Designing a minibinder for a CULT domain

A tryptophan on a beta strand, with other aromatic residues for company, marks the site considered here on a CULT domain-containing protein from Oceanospirillales. The binder is a helical miniprotein of 67 residues.

The target sequence is: MLLASKQHAFEWINRFLDGVEDAIKTPVKDWEEASVQAKKPLVCRYCLSPIPTEAAAISMAGQHYHSQCNPHGYFFHFGCFSDAPGCRIIGDPATTDSWFNGYAWQIANCGHCQVHLGWYFSGQSPTFFGLLHNRLMHTP

The binder starts as: QEEEFTSEELKEAFEFLYDQFEDLFENNSDDEESRELAIKLIRMMQVVMEFMPEEDKEEIEYLFYHP

Backbone model:
Amino acid sequence: MLLASKQHAFEWINRFLDGVEDAIKTPVKDWEEASVQAKKPLVCRYCLSPIPTEAAAISMAGQHYHSQCNPHGYFFHFGCFSDAPGCRIIGDPATTDSWFNGYAWQIANCGHCQVHLGWYFSGQSPTFFGLLHNRLMHTP
Amino acid sequence: QEEEFTSEELKEAFEFLYDQFEDLFENNSDDEESRELAIKLIRMMQVVMEFMPEEDKEEIEYLFYHP
């Protein structure tokens, strides 16, 4: 198709970047000092938006941390959480190739920066989020 | 500006952006500049996907985001 397709895409990306500015903000500016409020949030590594809390951590299939490989050869390390208010759940539930028997899955992204954070598992009880360990961090 | 991106070009652009994003993440600088770049890469990947036909979006999701 194009002799310089990577260069063409790179030029398109650069043009797009020139047209978009100041959309990147750190979501955390002010820190509450009260220790009673310190349910330690886990934040999106990229935009610092709160995603789950550590209190929402649960075990599924006998363990909190899971390791799975997708068809593209990427290895995912994720933890299970009963709730993740910072996520945006995307698309219709799918049952194919679910890592958890009987569960449908949906892609879960960060609600602020839209990075892929993991999956929402539903259709069985309890519902839960599987959230990529390497895309969350403790608050700095 | 005149020609639209083909399906193949959009997939290559997505893969390029994803590789850049992963390289940034793998080197794991937690400074503000690295986070700003990561956010731009994420947004560019989303825009690229919005131009894709649904069949191609499903392929990308299967390869990169499917459990």

All structures and outcomes here are computed, not measured, and reflect how a predictive model judges each variant's interface. Each trial changes one binder residue in the baseline, meaning the best design so far.

The first trial makes Lys40→Arg in the binder's second helix. The starting design has no reliable placement on the target, so the lysine's contacts are unknown. What is the predicted binding outcome? No meaningful shift. Arginine keeps the positive charge and finds no lasting partner, and the change is set aside.

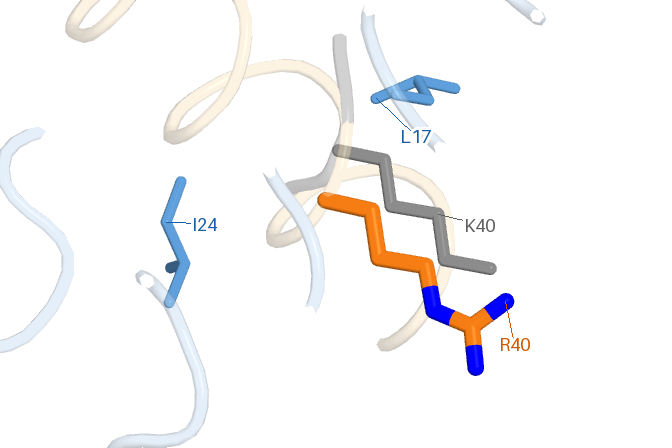
Lys40→Arg, with the old side chain in gray, the new one in orange, and target Leu17 and Ile24 in blue. These views use one predicted model apiece and draw its polar contacts as dashes; only those that persist from model to model count as bonds in the text.

Phe5, in the binder's opening loop, likewise has no contacts that can be trusted. Does Phe5→Asn improve modelled recognition of the target? No, recognition is about the same. The small polar amide makes no consistent contact, and phenylalanine stays.

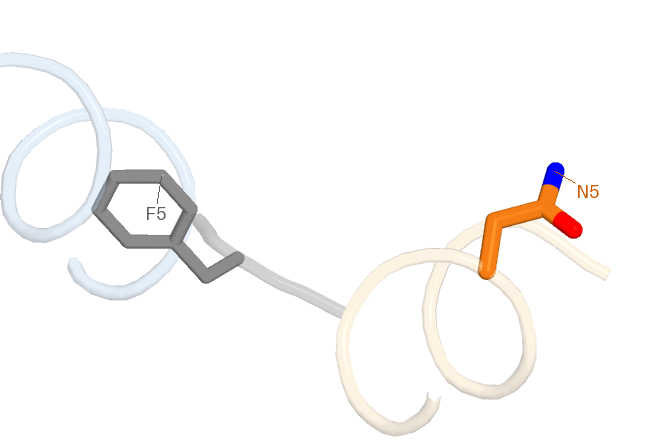
Phe5→Asn, with the old binder overlaid on the new pose and no target residue near enough to draw.

Glu2 lies in the same loop, its partners equally uncertain. If Glu2→Leu were made, would binding suffer? No, it is predicted to improve. The complex now has a credible arrangement, with the leucine against target Phe16. A hydrophobic side chain probably suits that aromatic ring better than a carboxylate does. Leu2 joins the baseline.

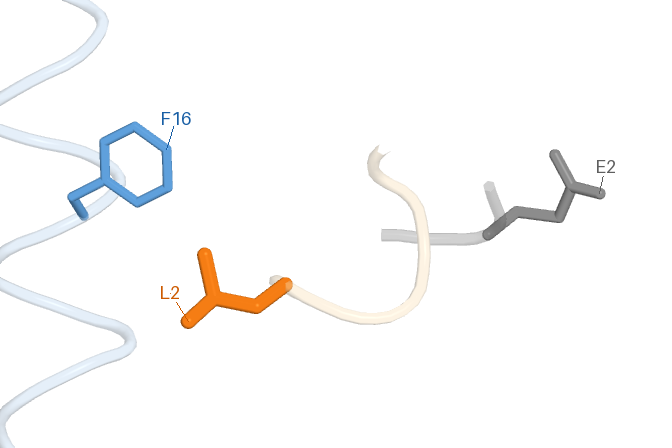
Glu2→Leu beside target Phe16, with the old binder overlaid on the new pose.

Asn28, in the loop after the binder's first helix, grazes target Arg45. What does Asn28→Leu do to predicted binding? It reduces it. The variant has no dependable placement, so asparagine stays. So light a contact hardly explains the loss, though asparagine may support a loop shape that leucine adopts less readily.

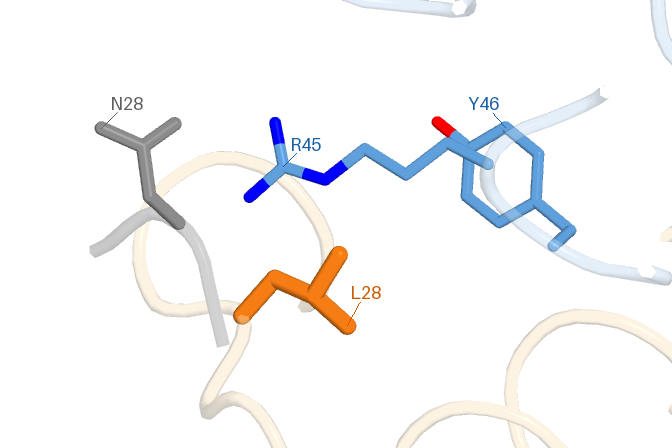
Asn28→Leu with target Arg45 and Tyr46.

Gln1, at the binder's tip, brushes target Arg15 and Gly19. Does Gln1→Ser confer better recognition? No, computed recognition hardly moves. Serine brushes target Trp12 instead, and binder Phe16 loses contact with target Ala9. Trading one glancing contact for another seems to matter little, and the baseline stands.

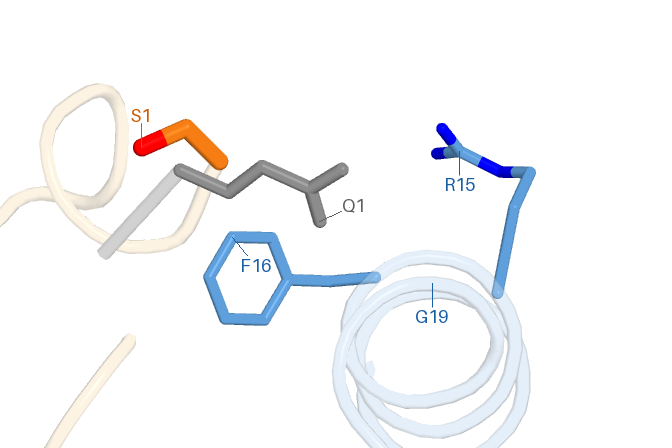
Gln1→Ser with target Arg15, Phe16 and Gly19.

In this baseline, binder Phe5 rests against target Arg15 and Phe16. Would binding suffer with Phe5→Arg? No, it is expected to hold steady. Arginine finds no stable partner, while binder Phe16 leaves target Ala9 and binder Ile42 leaves target Tyr46. The ring at position 5 appears dispensable, but the change gains nothing and is not kept.

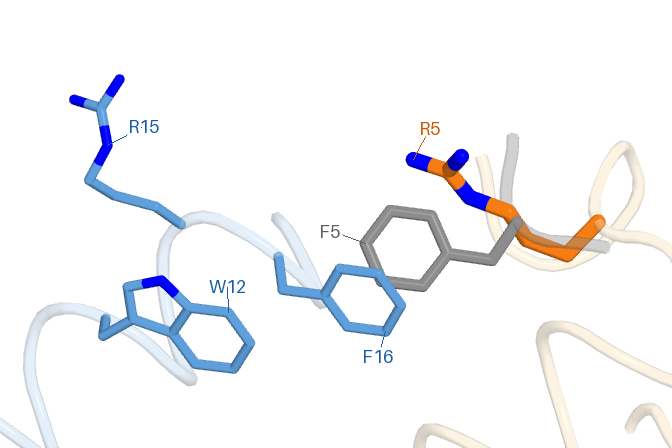
Phe5→Arg with target Trp12, Arg15 and Phe16.

Tyr65, in the binder's third helix, lies against target Ile107 and His116, and its backbone hydrogen-bonds to target Trp119. What is the modelled outcome of Tyr65→His? A reduction in binding. The binder no longer settles convincingly on the target. Histidine offers the same backbone, so the likely problem is that its smaller, more polar ring fills the space less well. Tyrosine stays.

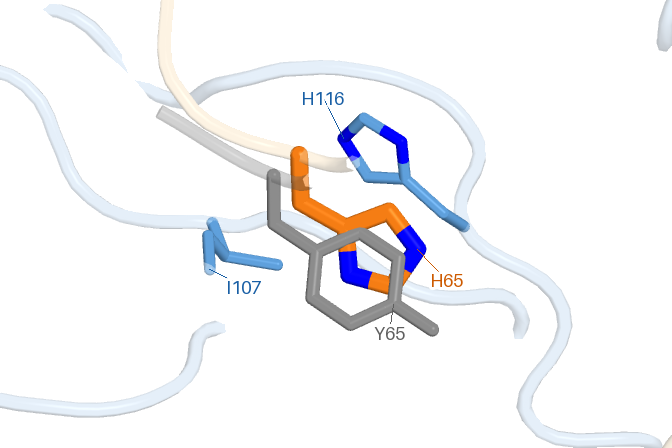
Tyr65→His with target Ile107 and His116.

Leu63, in the same binder helix, leans on target His72. Does Leu63→Ile improve recognition? Yes, predicted recognition improves. Isoleucine keeps that contact and adds a hydrogen bond from its backbone to target Asn70. Binder Phe64 also meets target Tyr74, although binder Phe5 leaves target Phe16. Branching closer to the backbone may seat this stretch more snugly without sacrificing hydrophobicity. Ile63 is carried forward with Leu2.

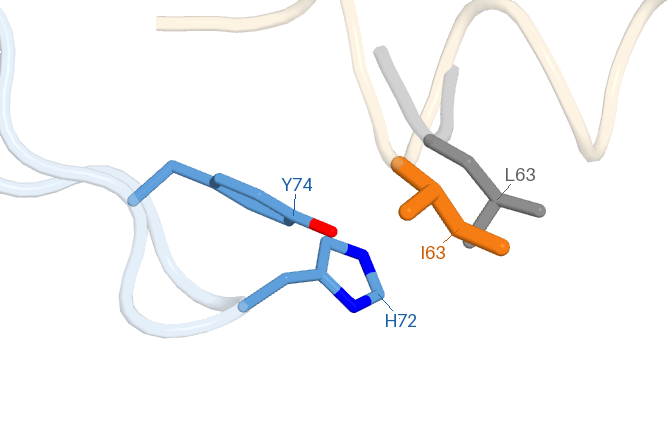
Leu63→Ile with target His72 and Tyr74.

On the updated baseline, binder Tyr65 still touches target Ile107 and His116 and bonds through its backbone to target Trp119. If Tyr65→His were made here, would binding suffer? Yes, the prediction is that it would. The placement again becomes unreliable, suggesting that binder Ile63 cannot make up for the missing tyrosine. The change is dropped.

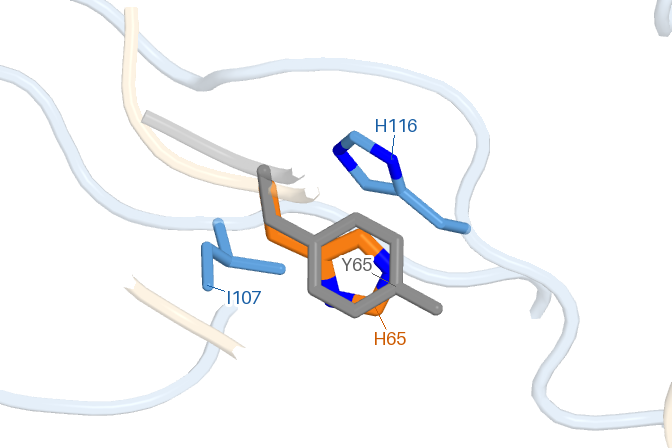
Tyr65→His, shown alongside target Ile107 and His116.

Arg35, in the binder's second helix, lies along target Tyr46 and Leu48. What is the predicted binding outcome of Arg35→Gln? A reduction. The complex loses its well-defined arrangement, and arginine stays. Besides its charge, arginine has a long carbon stem and a flat tip that can cover hydrophobic neighbours, and the shorter glutamine probably covers them less well.

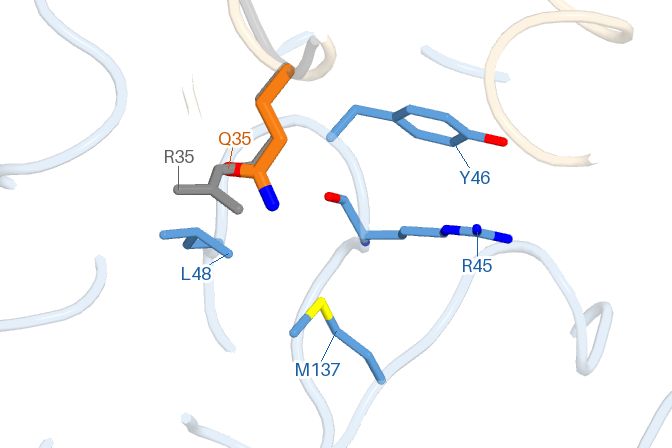
Arg35→Gln with target Arg45, Tyr46, Leu48 and Met137, the variant overlaid on the earlier design's pose.

Tyr65→Glu puts an acid in place of the binder ring that meets target Ile107 and His116. Does it confer improved recognition? No, computed recognition worsens. No trustworthy arrangement emerges, and tyrosine is retained. Taken with histidine, glutamate suggests that this partly hydrophobic spot prefers a large aromatic surface to a smaller polar or charged group.

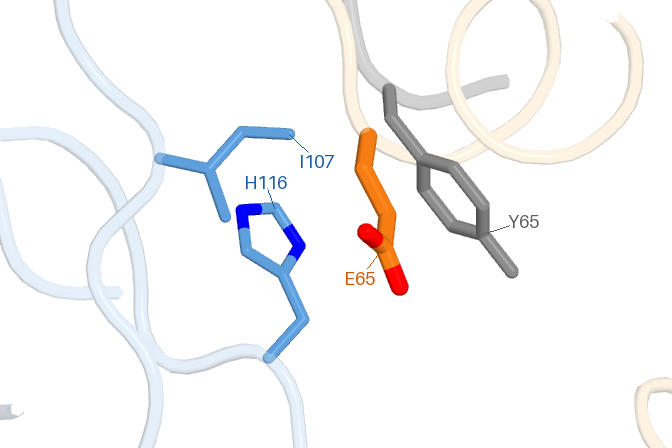
Tyr65→Glu with target Ile107 and His116.

Arg35→Val offers a short hydrophobic side chain where the binder's arginine touches target Tyr46 and Leu48. Would binding suffer? Yes, it is expected to. The binder's position becomes uncertain, and the change is discarded. Hydrophobicity alone seems insufficient: valine probably lacks the reach, and it is also less at home in a helix.

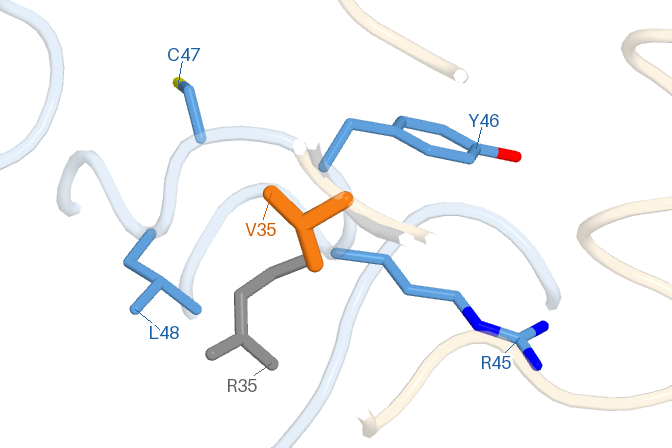
Arg35→Val with target Arg45, Tyr46, Cys47 and Leu48, the variant overlaid on the earlier design's pose.

Ile42, two turns further along the binder's second helix, nestles against target Tyr46, Cys113 and Val115. What is the outcome of Ile42→Tyr? A large improvement in predicted binding. Of those partners tyrosine keeps only Val115, but it adds a hydrogen bond to the backbone of target His116. Binder Arg43 now bonds to the backbone of target Cys113, and binder Ile63 reaches target Tyr74. In exchange, binder Tyr65 leaves target Ile107 and binder His66 leaves target Asp97. Tyrosine likely suits this target loop because it offers both a ring for the valine and a hydroxyl for the exposed backbone. Tyr42 joins Leu2 and Ile63 in the baseline.

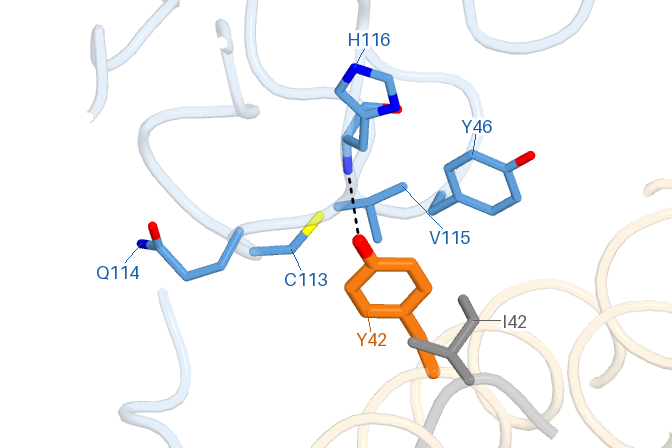
Ile42→Tyr with target Tyr46, Cys113, Gln114, Val115 and His116.

Glu36, in the same binder helix, has no regular partner on the target. Does Glu36→Gln improve recognition? No, modelled recognition is essentially unaffected. Glutamine finds no partner either, so the charge here appears to matter little. Glutamate stays.

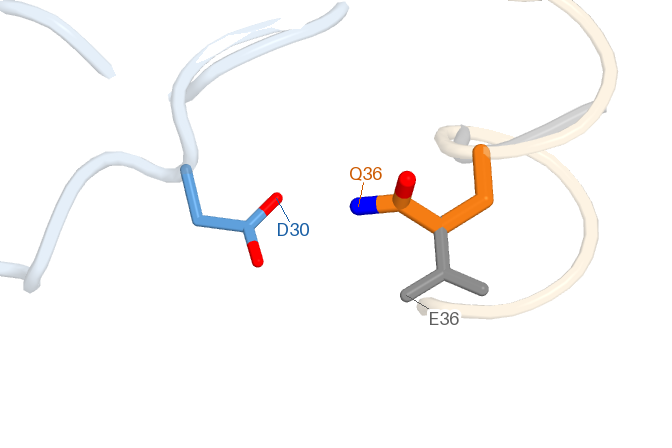
Glu36→Gln with target Asp30.

His66, in the binder's tail, rests on target Trp105, and its backbone hydrogen-bonds to target Asn70. If His66→Asn were made, would binding suffer? Yes, predicted binding would suffer. Asparagine keeps both interactions, so the contacts do not explain the loss. Perhaps a ring lies against tryptophan better than a small amide does. Histidine is retained.

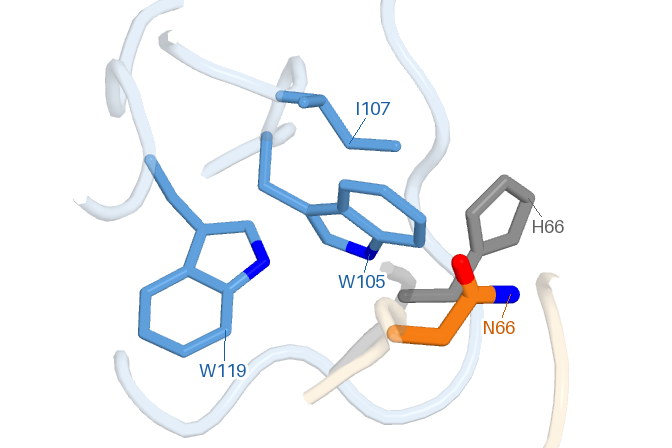
His66→Asn with target Trp105, Ile107 and Trp119.

Glu9, in the binder's first helix, only skims target Trp12. What is the computed binding outcome of Glu9→Gln? No meaningful shift. The neutral glutamine sits more fully against the tryptophan, but that apparently adds little, and the baseline is unchanged.

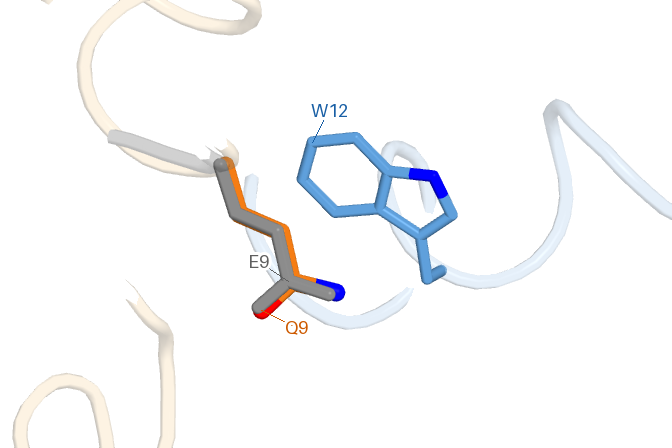
Glu9→Gln with target Trp12.

Binder Phe5 now lies against target Trp12 and Phe16. Does Phe5→Glu confer better recognition? No, it is predicted to stay about level. Glutamate makes no lasting contact, and the binder shifts on the target. Binder Leu2 leaves target Phe16, binder Phe16 leaves target Ile13, and binder Arg43 loses its bond to target Cys113. The rest of the interface seems able to absorb the rearrangement, but with nothing gained, phenylalanine stays.

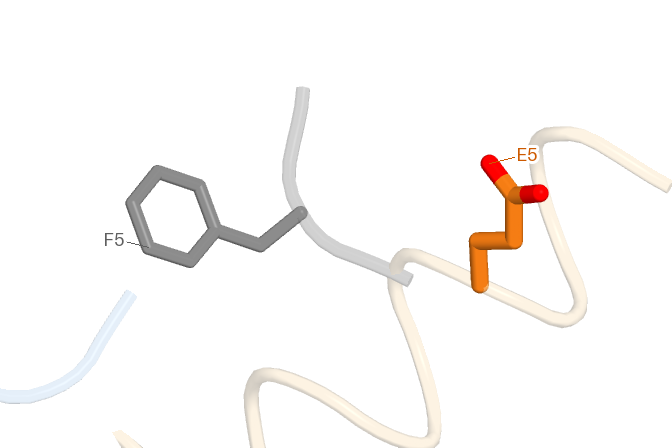
Phe5→Glu, with the old binder overlaid on the new pose and no target residue near enough to draw.

Binder Arg35 still covers target Tyr46 and Leu48. Would binding suffer with Arg35→His? Yes, modelled binding suffers greatly. Histidine gives up both contacts for a hydrogen bond to the backbone of target Arg45. Binder Tyr18 gains target Tyr74, but binder Phe21 leaves target Tyr46, and binder Tyr42 and Arg43 lose their bonds to the target backbone. As with glutamine and valine, a shorter side chain seems unable to do arginine's job, which may include holding this helix in place. The change is rejected.

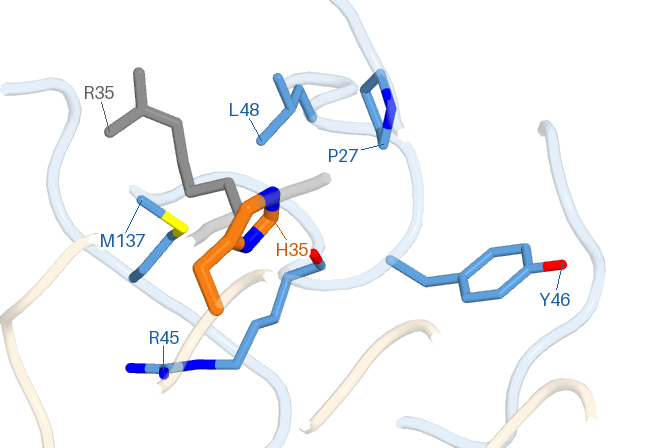
Arg35→His with target Pro27, Arg45, Tyr46, Leu48 and Met137.

Ile39 sits between Arg35 and Tyr42 on the same face of the binder helix, touching target Tyr46 and Cys47. What is the outcome of Ile39→Trp? A large reduction in predicted binding. Tryptophan meets target Cys113 instead, and binder Arg43 loses its bond to that residue's backbone. Binder Tyr18 reaches target Tyr74 and binder Tyr42 bonds to the backbone of target Gln114, but these gains do not compensate. The double ring is probably too bulky for the space, and isoleucine stays.

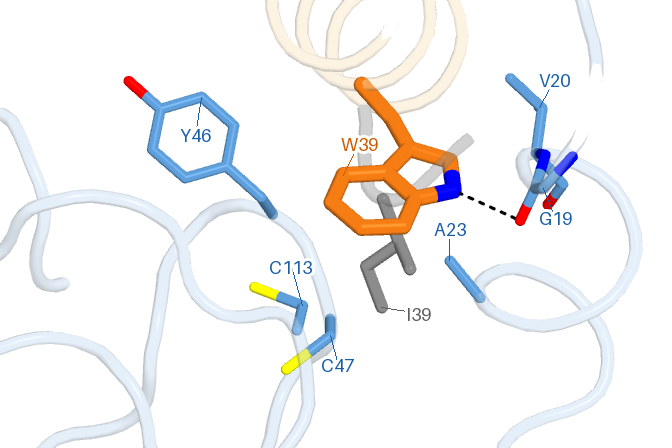
Ile39→Trp with target Gly19, Val20, Ala23, Tyr46, Cys47 and Cys113.

The best design overall carries Glu2→Leu/Ile42→Tyr/Leu63→Ile. It is predicted to bind far better than the starting design, and its interface is modelled with confidence.

Its sequence is: QLEEFTSEELKEAFEFLYDQFEDLFENNSDDEESRELAIKLYRMMQVVMEFMPEEDKEEIEYIFYHP

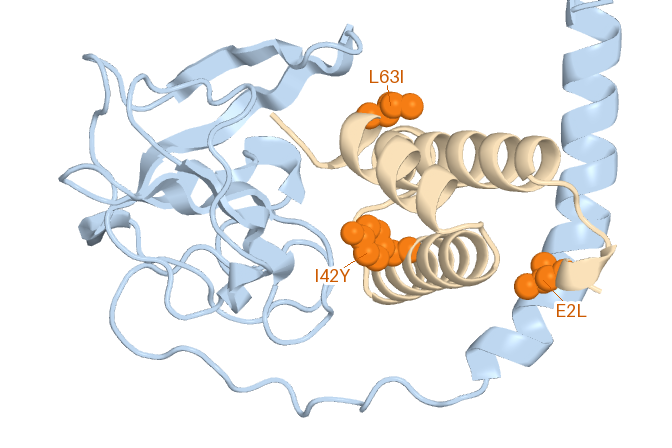
The final complex, with the target in pale blue, the binder in pale orange, and the side chains of Glu2→Leu/Ile42→Tyr/Leu63→Ile as orange spheres.

So what does this target want from a binder? Along the binder's second helix, the predictions favor a long arginine at position 35 over target Tyr46 and Leu48, a compact hydrophobic residue at 39, and a tyrosine at 42 that both covers target Val115 and bonds to the backbone of target His116. Near the binder's end, they favor isoleucine at 63 against target His72 and Tyr74, tyrosine at 65 beside target His116, and histidine at 66 on target Trp105. At the other end, leucine at 2 is preferred to glutamate near target Phe16.

Binder positions 1, 5, 9, 36 and 40 tolerate the changes tried without benefiting from them. The predictions argue against shortening the side chain at 35, crowding 39 with tryptophan, putting smaller polar or charged residues at 65, swapping the ring at 66 for an amide, and replacing the loop asparagine at 28 with leucine.